The site in question asks a binder to cover nonpolar side chains on a group of strands while also satisfying the exposed backbone of nearby loops and the charges of a lysine and an arginine. It belongs to a bacterial GIY-YIG domain-containing protein, and the binder is a nanobody. All structures and effects on binding here are computational judgments from a model of the interface, not measurements.

Target sequence: MDLHLKWHQPLSLTDDSANNGVYAVNLDPIPSTPGIYIFLRVHGATAECLYVGKANKLKERVKTQLNNSKLMQGIKNADAGKRRLLFGEFVPKKGQQQKNLLTIERTLIRHYLSIGDQLLNIKGTGLVKNSVSSERPVLKKFIPRVIYFEK

Starting nanobody: EVQLQASGGGFVQPGGSLRLSCAASGYSSLYTAMGWFRQAPGKEREFVSAINLINGDTTYYADSVKGRFTISRDNSKNTVYLQMNSLRAEDTATYYCAPGLVVTENFKPEDVDYWGQGTQVTVSS

Predicted complex (target, then binder):
Amino acid sequence: MDLHLKWHQPLSLTDDSANNGVYAVNLDPIPSTPGIYIFLRVHGATAECLYVGKANKLKERVKTQLNNSKLMQGIKNADAGKRRLLFGEFVPKKGQQQKNLLTIERTLIRHYLSIGDQLLNIKGTGLVKNSVSSERPVLKKFIPRVIYFEK
Amino acid sequence: EVQLQASGGGFVQPGGSLRLSCAASGYSSLYTAMGWFRQAPGKEREFVSAINLINGDTTYYADSVKGRFTISRDNSKNTVYLQMNSLRAEDTATYYCAPGLVVTENFKPEDVDYWGQGTQVTVSS
């Protein structure tokens, strides 16, 4: 099964403290279609995924998440870098449905956890992280030191 | 270690051609696009061309270079090329490649989060 996303131009999060918020973003370019959104930080050549979410309607979900004070504060308190929003529309093939967004979301969460990103999705949840670890001399490029999996 | 190396610049006569290369490694996998920018002396850095490496290799061009420049990539080596044909004196500039998260027709210098070294292109008048 091949699940396809069409990614769009990333948007910048801007300070919204003047309106008693944390961050604002220009919602106009965001479609009201099913997809995945990613909050990230960018610092030079480094980019780190902070949060992965799924939406039946991307624009509306992002608008809701901008009002999620716990999430927005978590994004603000992450390590240094510009805060950006990346979003991708789910382009279903024959036999695929919106419920497949959950598979995409879980796959991306595990991927970025395995890379070492500090995801807000699991912060403070108490969930048991299942992993395979490798000792040196295994080259990190071929086999990451830690790979997370779903039991 | 991060490497972002633009090369292939040089001196060329008007109407001539050059092929620039951008070899890149060590940057985050979240950078799924590459862009070419240029800066002439005393001018602001400006967008030239870009390729989106995940949305079917969609390409974008500044109006000033459409029909003359072609961006492409080598899938097996993570190298991006800029073929520059029908060169003009106004194409004289330092050319930079820069990674992008996702790139559309609106890729601007302000959207670039990491700059590498540039390569000089000089078109004699």
């Amino acid at each position: 099964m091949d699940l396809h996303l069409k990614w769009h131009q990333p948007l910048s999060l801007t300070d919204d403290s003047a309106n008693n918020g944390v961050y604002a973003v220009n919602l106009d370019p965001i479609p009201s279609t099913p997809g995945i959104y990613i909050f990230l930080r960018v610092h030079g050549a480094t980019a780190e995924c902070l949060y992965v979410g799924k939406a039946n309607k991307l624009k509306e979900r992002v608008k809701t998440q901008l009002n999620n004070s716990k999430l927005m504060q978590g994004i603000k308190n992450a390590d240094a870098g510009k805060r950006r929003l990346l979003f991708g529309e789910f382009v279903p093939k024959k036999g695929q449905q919106q419920k497949n967004l959950l598979t995409i979301e879980r796959t991306l969460i595990r991927h970025y956890l395995s890379i070492g990103d500090q995801l807000l999705n699991i912060k403070g949840t108490g969930l048991v992280k299942n992993s395979v670890s490798s000792e040196r001399p295994v080259l990190k490029k071929f086999i990451p030191r830690v790979i997370y999996f779903e039991k | 270690e991060v490497q972002l190396q633009a090369s292939g610049g040089g001196f060329v006569q008007p109407g001539g051609s050059l092929r620039l290369s951008c070899a890149a490694s060590g940057y985050s996998s979240l950078y799924t696009a590459m862009g070419w920018f240029r800066q002439a002396p005393g001018k602001e850095r400006e967008f030239v061309s870009a390729i989106n490496l995940i949305n079917g290799d969609t390409t974008y061009y500044a109006d000033s270079v459409k029909g003359r420049f072609t961006i492409s990539r080598d899938n097996s080596k993570n190298t991006v090329y800029l073929q520059m044909n029908s060169l003009r004196a106004e194409d004289t500039a330092t050319y930079y490649c820069a990674p992008g998260l996702v790139v559309t027709e609106n890729f601007k210098p302000e959207d670039v989060d990491y700059w590498g070294q540039g390569t000089q292109v000089t078109v004699s008048s």

Numbering runs sequentially along each chain, not by an antibody scheme. Each round makes substitutions in the best nanobody so far, the incumbent, and is compared with it.

## Round 1

Leu30→Ile/Leu101→Asp/Asp111→Trp alters CDR1 and CDR3. Leu30 rests on target Ala47, Glu48 and Tyr112, Leu101 on Pro10 and Leu40, and Asp111 only grazes Gln9 and Arg84. The variant is predicted to bind worse and has no reliable pose. Putting a carboxylate against nonpolar residues may be costly, but the effects cannot be separated.

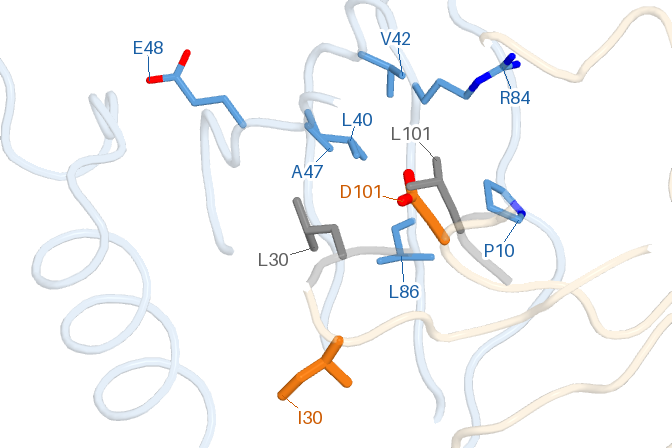
Leu101→Asp and Leu30→Ile, overlaid on the earlier pose near target Pro10, Leu40 and Ala47, with old side chains gray, new ones orange and target residues blue. Throughout, dashed lines are the polar contacts of just the one model drawn; a bond that most other predictions lack is treated as absent in the text.

## Round 2

Leu30→Ile is tried alone, at the contact with target Ala47, Glu48 and Tyr112. Predicted affinity is lower, and the placement is uncertain. Isoleucine is just as hydrophobic, so its branching next to the backbone is the likely problem.

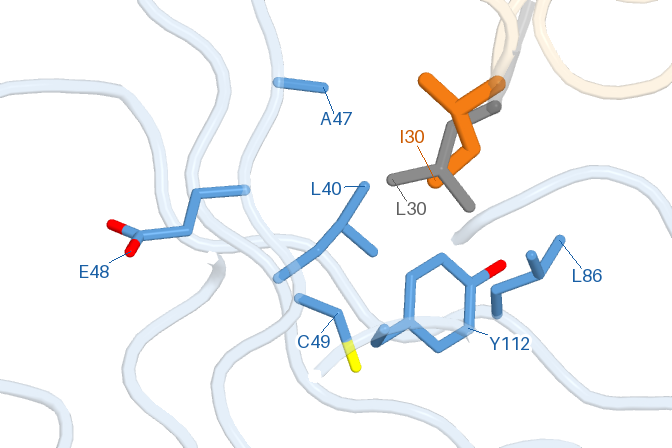
Leu30→Ile beside target Ala47, Glu48 and Tyr112.

## Round 3

Ser28→Phe replaces a CDR1 residue that lies against target Thr46 and Ala47, pairs backbone to backbone with Ala45 and hydrogen-bonds to the Ala47 backbone. It is predicted to be deleterious. No dependable pose emerges; a ring probably cannot fit where the chains run so close.

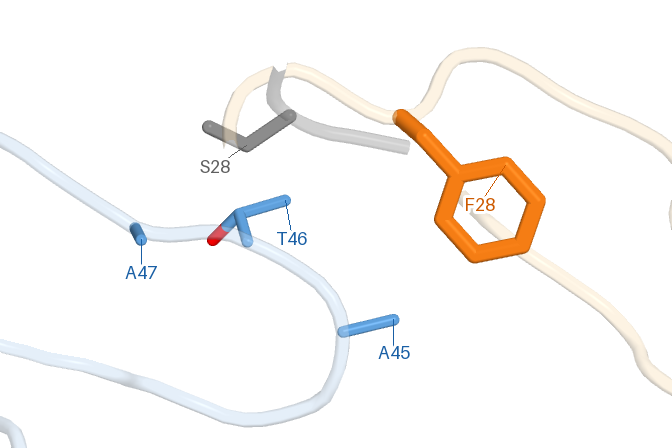
Ser28→Phe with target Ala45, Thr46 and Ala47.

## Round 4

Ser28→Val puts a smaller hydrophobe at the same contact with target Ala45 to Ala47. This is a poorer predicted binder, with no settled position. Since valine and phenylalanine both lack a hydroxyl, serine's hydrogen bonding may matter alongside its size.

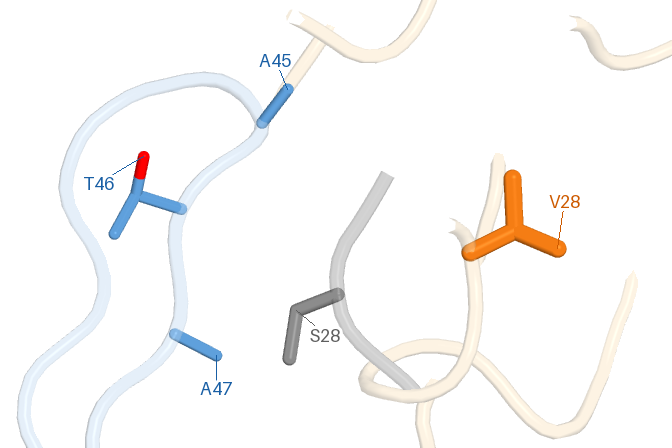
Ser28→Val, overlaid on the earlier pose at target Ala45 to Ala47.

## Round 5

Tyr114→Trp enlarges a CDR3 ring that sits on target Gly44 and Ala45. The variant is predicted to bind better and becomes the incumbent. Tryptophan keeps that packing and adds a hydrogen bond to the Gly44 backbone, which plausibly outweighs the loss of binder Asp113's salt bridge to target Lys82.

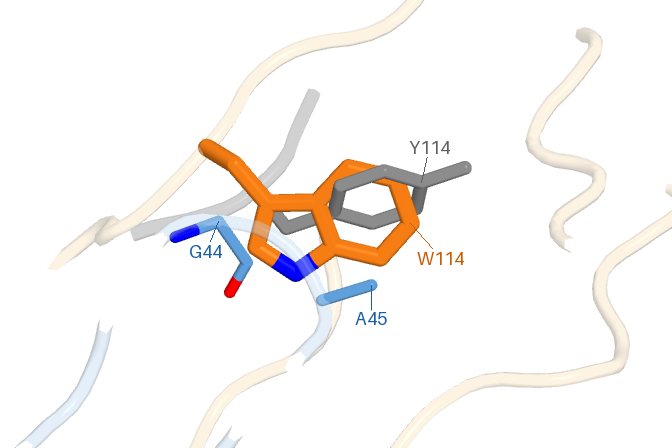
Tyr114→Trp next to target Gly44 and Ala45.

## Round 6

Asp111→Ser shortens a CDR3 residue that, in the incumbent, hydrogen-bonds to target Gln9. The substitution is predicted to be neutral and is not kept. Serine merely brushes Gln9 and Arg84, suggesting that the bond contributes little.

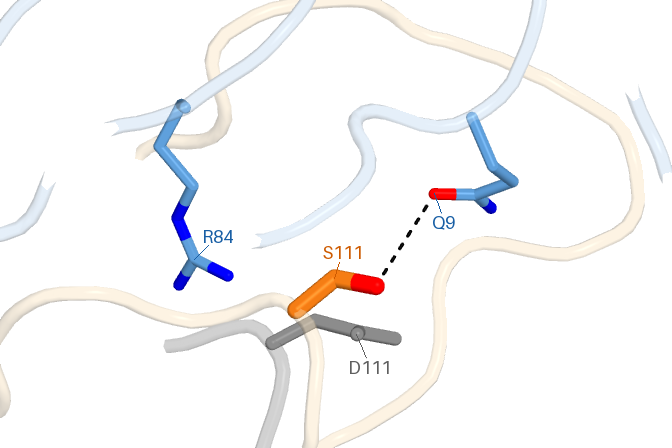
Asp111→Ser near target Gln9 and Arg84.

## Round 7

Leu101→Gly removes a side chain now nestled among target Pro10, Leu40, Val42, Arg84 and Leu86. Predicted affinity is much lower, and the model cannot place the nanobody reliably. Glycine presumably leaves this largely nonpolar patch unfilled and loosens CDR3.

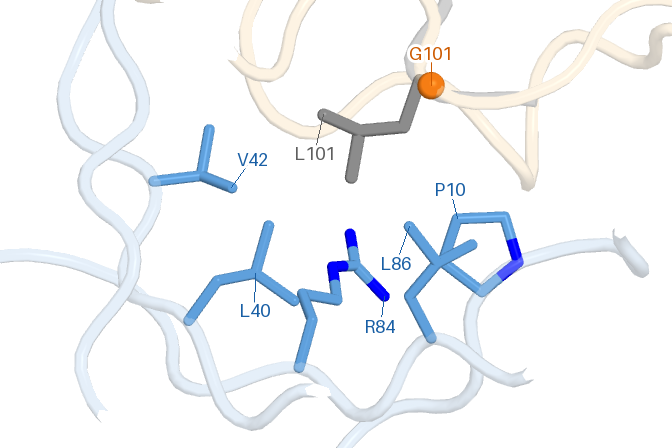
Leu101→Gly amid target Pro10, Leu40, Val42, Arg84 and Leu86.

## Round 8

Asn55→Ser/Val102→Phe/Asp111→Tyr spans CDR2 and CDR3. Asn55 has no consistent partner, Val102 lies on target Trp7, His8 and Pro10, and Asp111 bonds to Gln9. The set is predicted to bind worse. Ser55 stays unengaged, Tyr111 leans on Gln9, and Phe102 keeps Trp7 and His8 but loses Pro10. Binder Leu101 leaves target Leu86, though Asp113 regains Lys82. Added bulk may disturb the nonpolar packing, but no one substitution can be blamed.

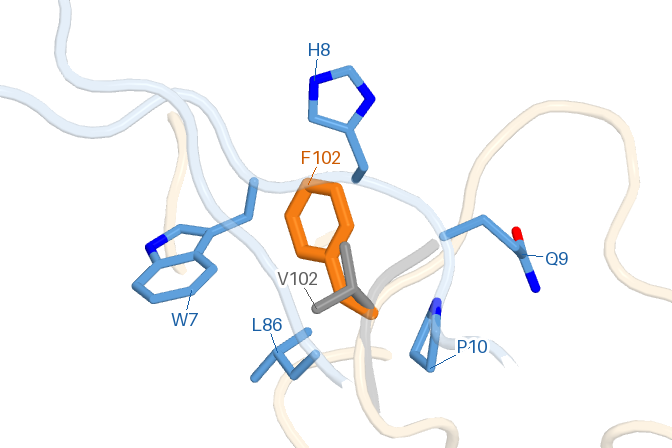
Val102→Phe by target Trp7, His8 and Pro10.

## Round 9

In Tyr27→Trp/Ser28→Gly/Val102→Ile, the old residues touch target Ala45, the Ala45 to Ala47 stretch, and Trp7, His8 and Pro10, respectively. The result is a far poorer predicted binder without a trustworthy pose. Given rounds 3 and 4, losing Ser28 is a reasonable suspect, though it is not isolated here.

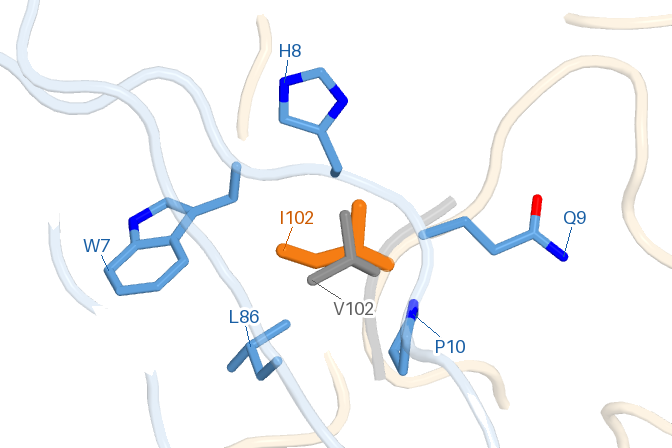
Val102→Ile by target Trp7, His8 and Pro10.

## Round 10

Asp113→Trp replaces a CDR3 carboxylate that contacts target Val42 and forms a salt bridge with Arg84. It is predicted to be strongly deleterious, leaving the binding mode unresolved. The likely reason is that a bulky neutral ring cannot pair with the positive charge here.

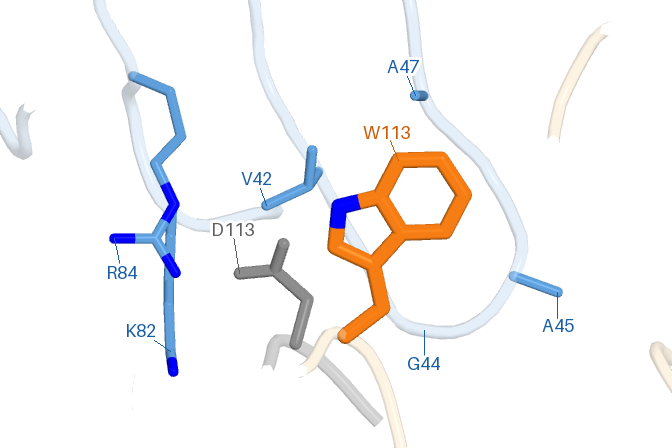
Asp113→Trp, overlaid on the earlier pose near target Val42, Lys82 and Arg84.

## Round 11

Asn55→Ser/Val103→Asn/Trp114→Tyr changes an unengaged CDR2 residue, a valine that skims target Gln9, and the tryptophan that lies on Gly44 and Ala45 and bonds to the Gly44 backbone. Predicted affinity is much lower, with no credible pose. Undoing round 5 may contribute, but the old contacts do not explain so large a drop.

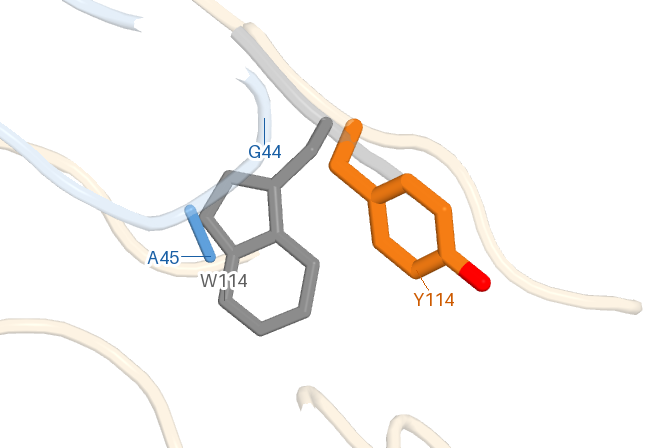
Trp114→Tyr at target Gly44 and Ala45.

## Round 12

Tyr27→Trp/Asp113→Glu/Trp114→Tyr involves Tyr27 on target Ala45, Asp113 on Val42 and Arg84, and Trp114 on Gly44 and Ala45. The combination is predicted to be beneficial and is the new incumbent.

Trp27 stays on Ala45, while Tyr114 makes no lasting contact. Glu113 forms salt bridges with both Lys82 and Arg84 and lies against Val42 and Gly44. Elsewhere, binder Val102 gains target Gln9, Leu30 loses Glu48, and Leu101 loses Leu40 and Arg84. Glutamate's longer reach is an attractive explanation, but it is not tested alone.

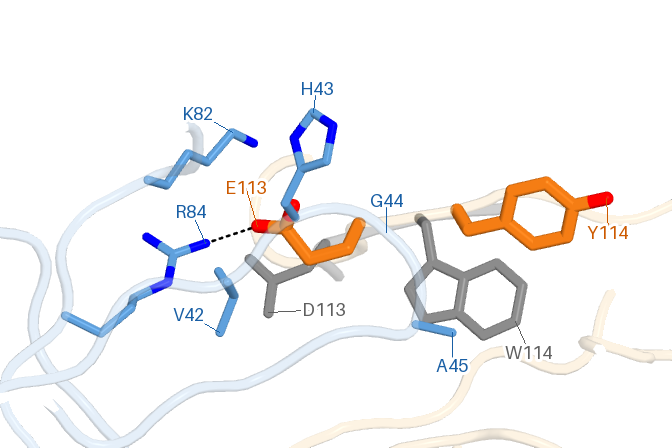
Asp113→Glu and Trp114→Tyr with target Val42, Gly44, Lys82 and Arg84.

## Round 13

Ser28→Asp/Tyr31→His/Asp111→Asn alters the serine paired with target Ala45 to Ala47, a CDR1 tyrosine that covers Ala45 and hydrogen-bonds to the Gly44 backbone, and an aspartate at the fringe of Gln9 and Arg84. The variant is predicted to bind far worse and cannot be positioned with confidence. Because position 111 tolerates serine, the CDR1 changes are the likelier cause.

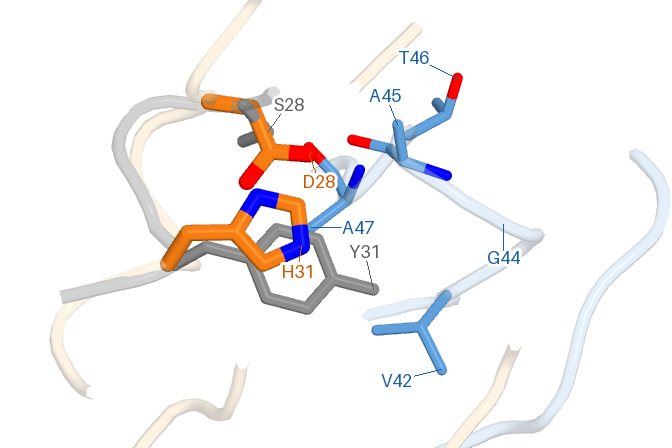
Ser28→Asp and Tyr31→His, overlaid on the earlier pose along target Gly44 to Ala47.

## Round 14

Tyr31→Thr keeps a hydroxyl but drops the ring at target Gly44 and Ala45. On its own, it gives a much poorer predicted binder whose pose is undetermined. Threonine is probably too short to cover Ala45 or reach the Gly44 backbone.

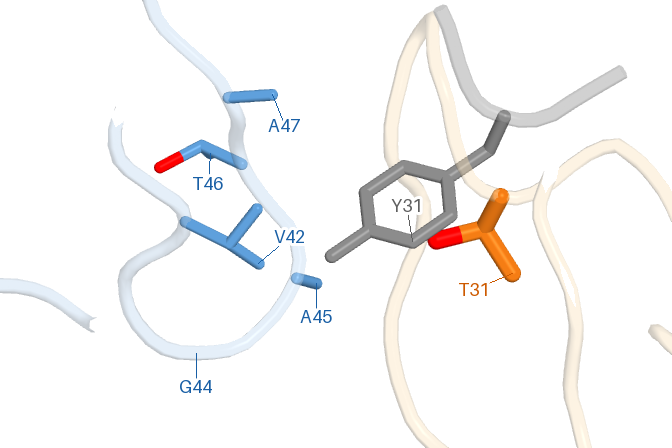
Tyr31→Thr facing target Gly44 and Ala45.

## Round 15

Thr104→Gly strips a CDR3 residue whose backbone and side chain hydrogen-bond to target Gln9. Predicted affinity is about the same, and the incumbent stays. Gly104 hardly meets Gln9, while binder Leu101 gains target Leu40 and Val102 gains Leu86. Either the bonds are dispensable or the new packing offsets them.

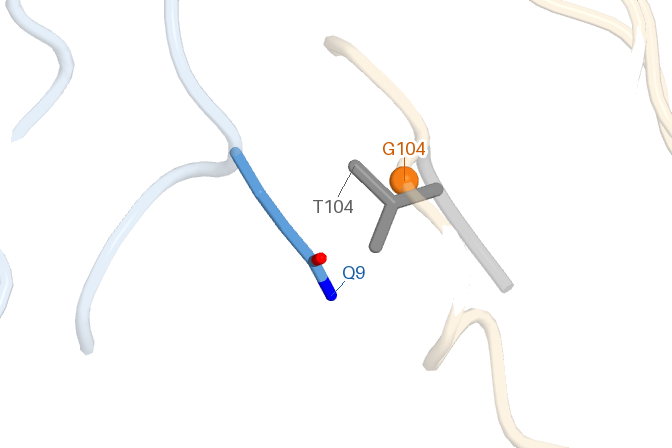
Thr104→Gly beside target Gln9.

## Round 16

Leu30→Val shortens the side chain now resting on target Ala47 and Tyr112. It is predicted to bind worse. Val30 touches Leu40 instead, and binder Leu101 picks up target Arg84. Like isoleucine, valine branches near the backbone and seems to lack the reach this surface needs.

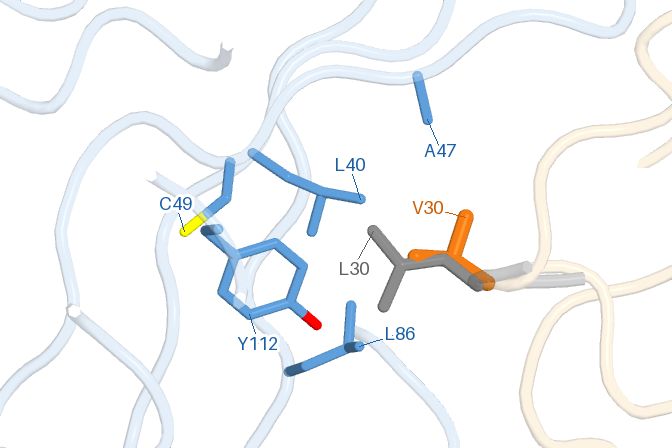
Leu30→Val near target Leu40, Ala47 and Tyr112.

## Round 17

Leu30→Phe puts a ring at the same contact with target Ala47 and Tyr112. Predicted affinity is higher, and the variant takes over as incumbent. Phe30 keeps both partners and adds Leu40, Cys49 and Leu86, apparently filling a nonpolar hollow more completely. Binder Leu101 gains target Arg84, Val102 trades His8 and Gln9 for Leu86, and Thr104 loses a hydrogen bond to Gln9.

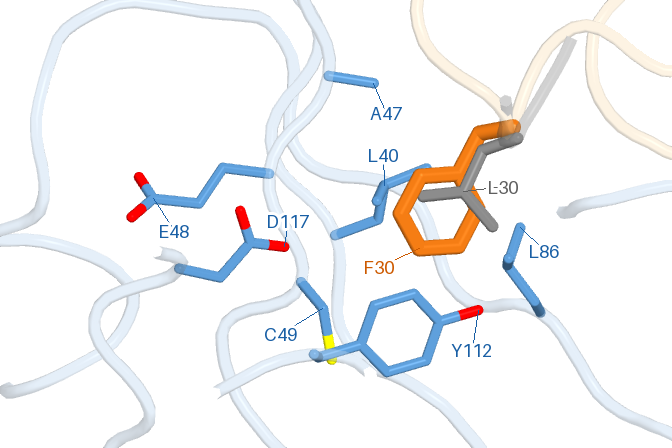
Leu30→Phe among target Leu40, Ala47, Cys49, Leu86 and Tyr112.

## Round 18

Ser28→Thr/Tyr31→Phe/Asn55→Leu acts on three hydrogen-bonding residues. Ser28 pairs with the target's Ala45 backbone, Tyr31 bonds to Gly44, and Asn55 now touches Lys6 and bonds to the Trp7 backbone. The set is predicted to be strongly deleterious, and no convincing pose forms. Phenylalanine and leucine lack the old polar groups, and threonine may crowd the backbone pairing; any of these could be responsible.

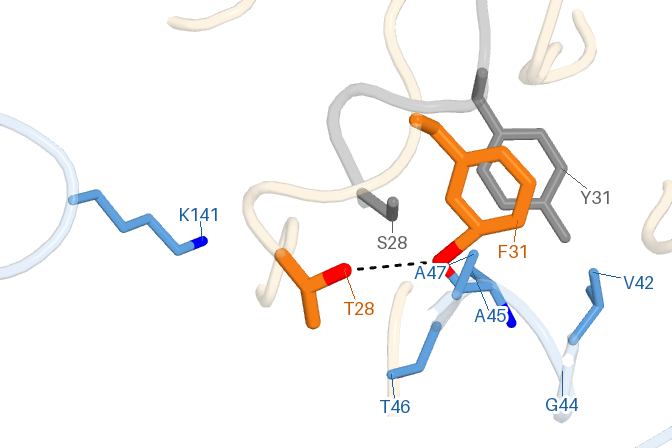
Tyr31→Phe and Ser28→Thr along target Gly44 to Ala47.

## What the target wants

The best design is the round 17 variant, carrying Tyr27→Trp/Leu30→Phe/Asp113→Glu. It is predicted to bind far better than the starting nanobody, although its modelled interface is only moderately confident.

Final nanobody: EVQLQASGGGFVQPGGSLRLSCAASGWSSFYTAMGWFRQAPGKEREFVSAINLINGDTTYYADSVKGRFTISRDNSKNTVYLQMNSLRAEDTATYYCAPGLVVTENFKPEDVEYWGQGTQVTVSS

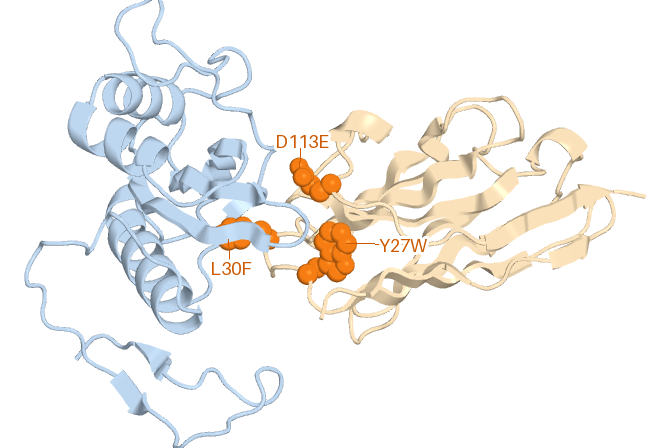
The final complex, with the target pale blue, the nanobody pale orange and side chains that differ from the start as orange spheres.

The predictions favor nonpolar coverage of the target's strands. Binder Phe30 spans target Leu40, Ala47, Cys49, Leu86 and Tyr112, while Leu101 covers Leu40, Val42 and Arg84. Val102 lies on Trp7, Pro10 and Leu86, with binder Ile54 and Val103 also on Trp7.

Along target Gly44 to Ala47, they favor a small serine at binder position 28 and tyrosine at 31, which combines a ring with a hydrogen bond. Position 113 suits a carboxylate near target Lys82 and Arg84; the final glutamate pairs with Lys82. Both Glu113 and Trp27 are supported only as part of a set. Polar contacts from positions 104 and 111 to target Gln9 appear to matter little.

The changes to avoid, on these predictions, are isoleucine or valine at binder position 30, hydrophobes at 28, shortening Tyr31, emptying position 101, and replacing the charge at 113 with a bulky ring.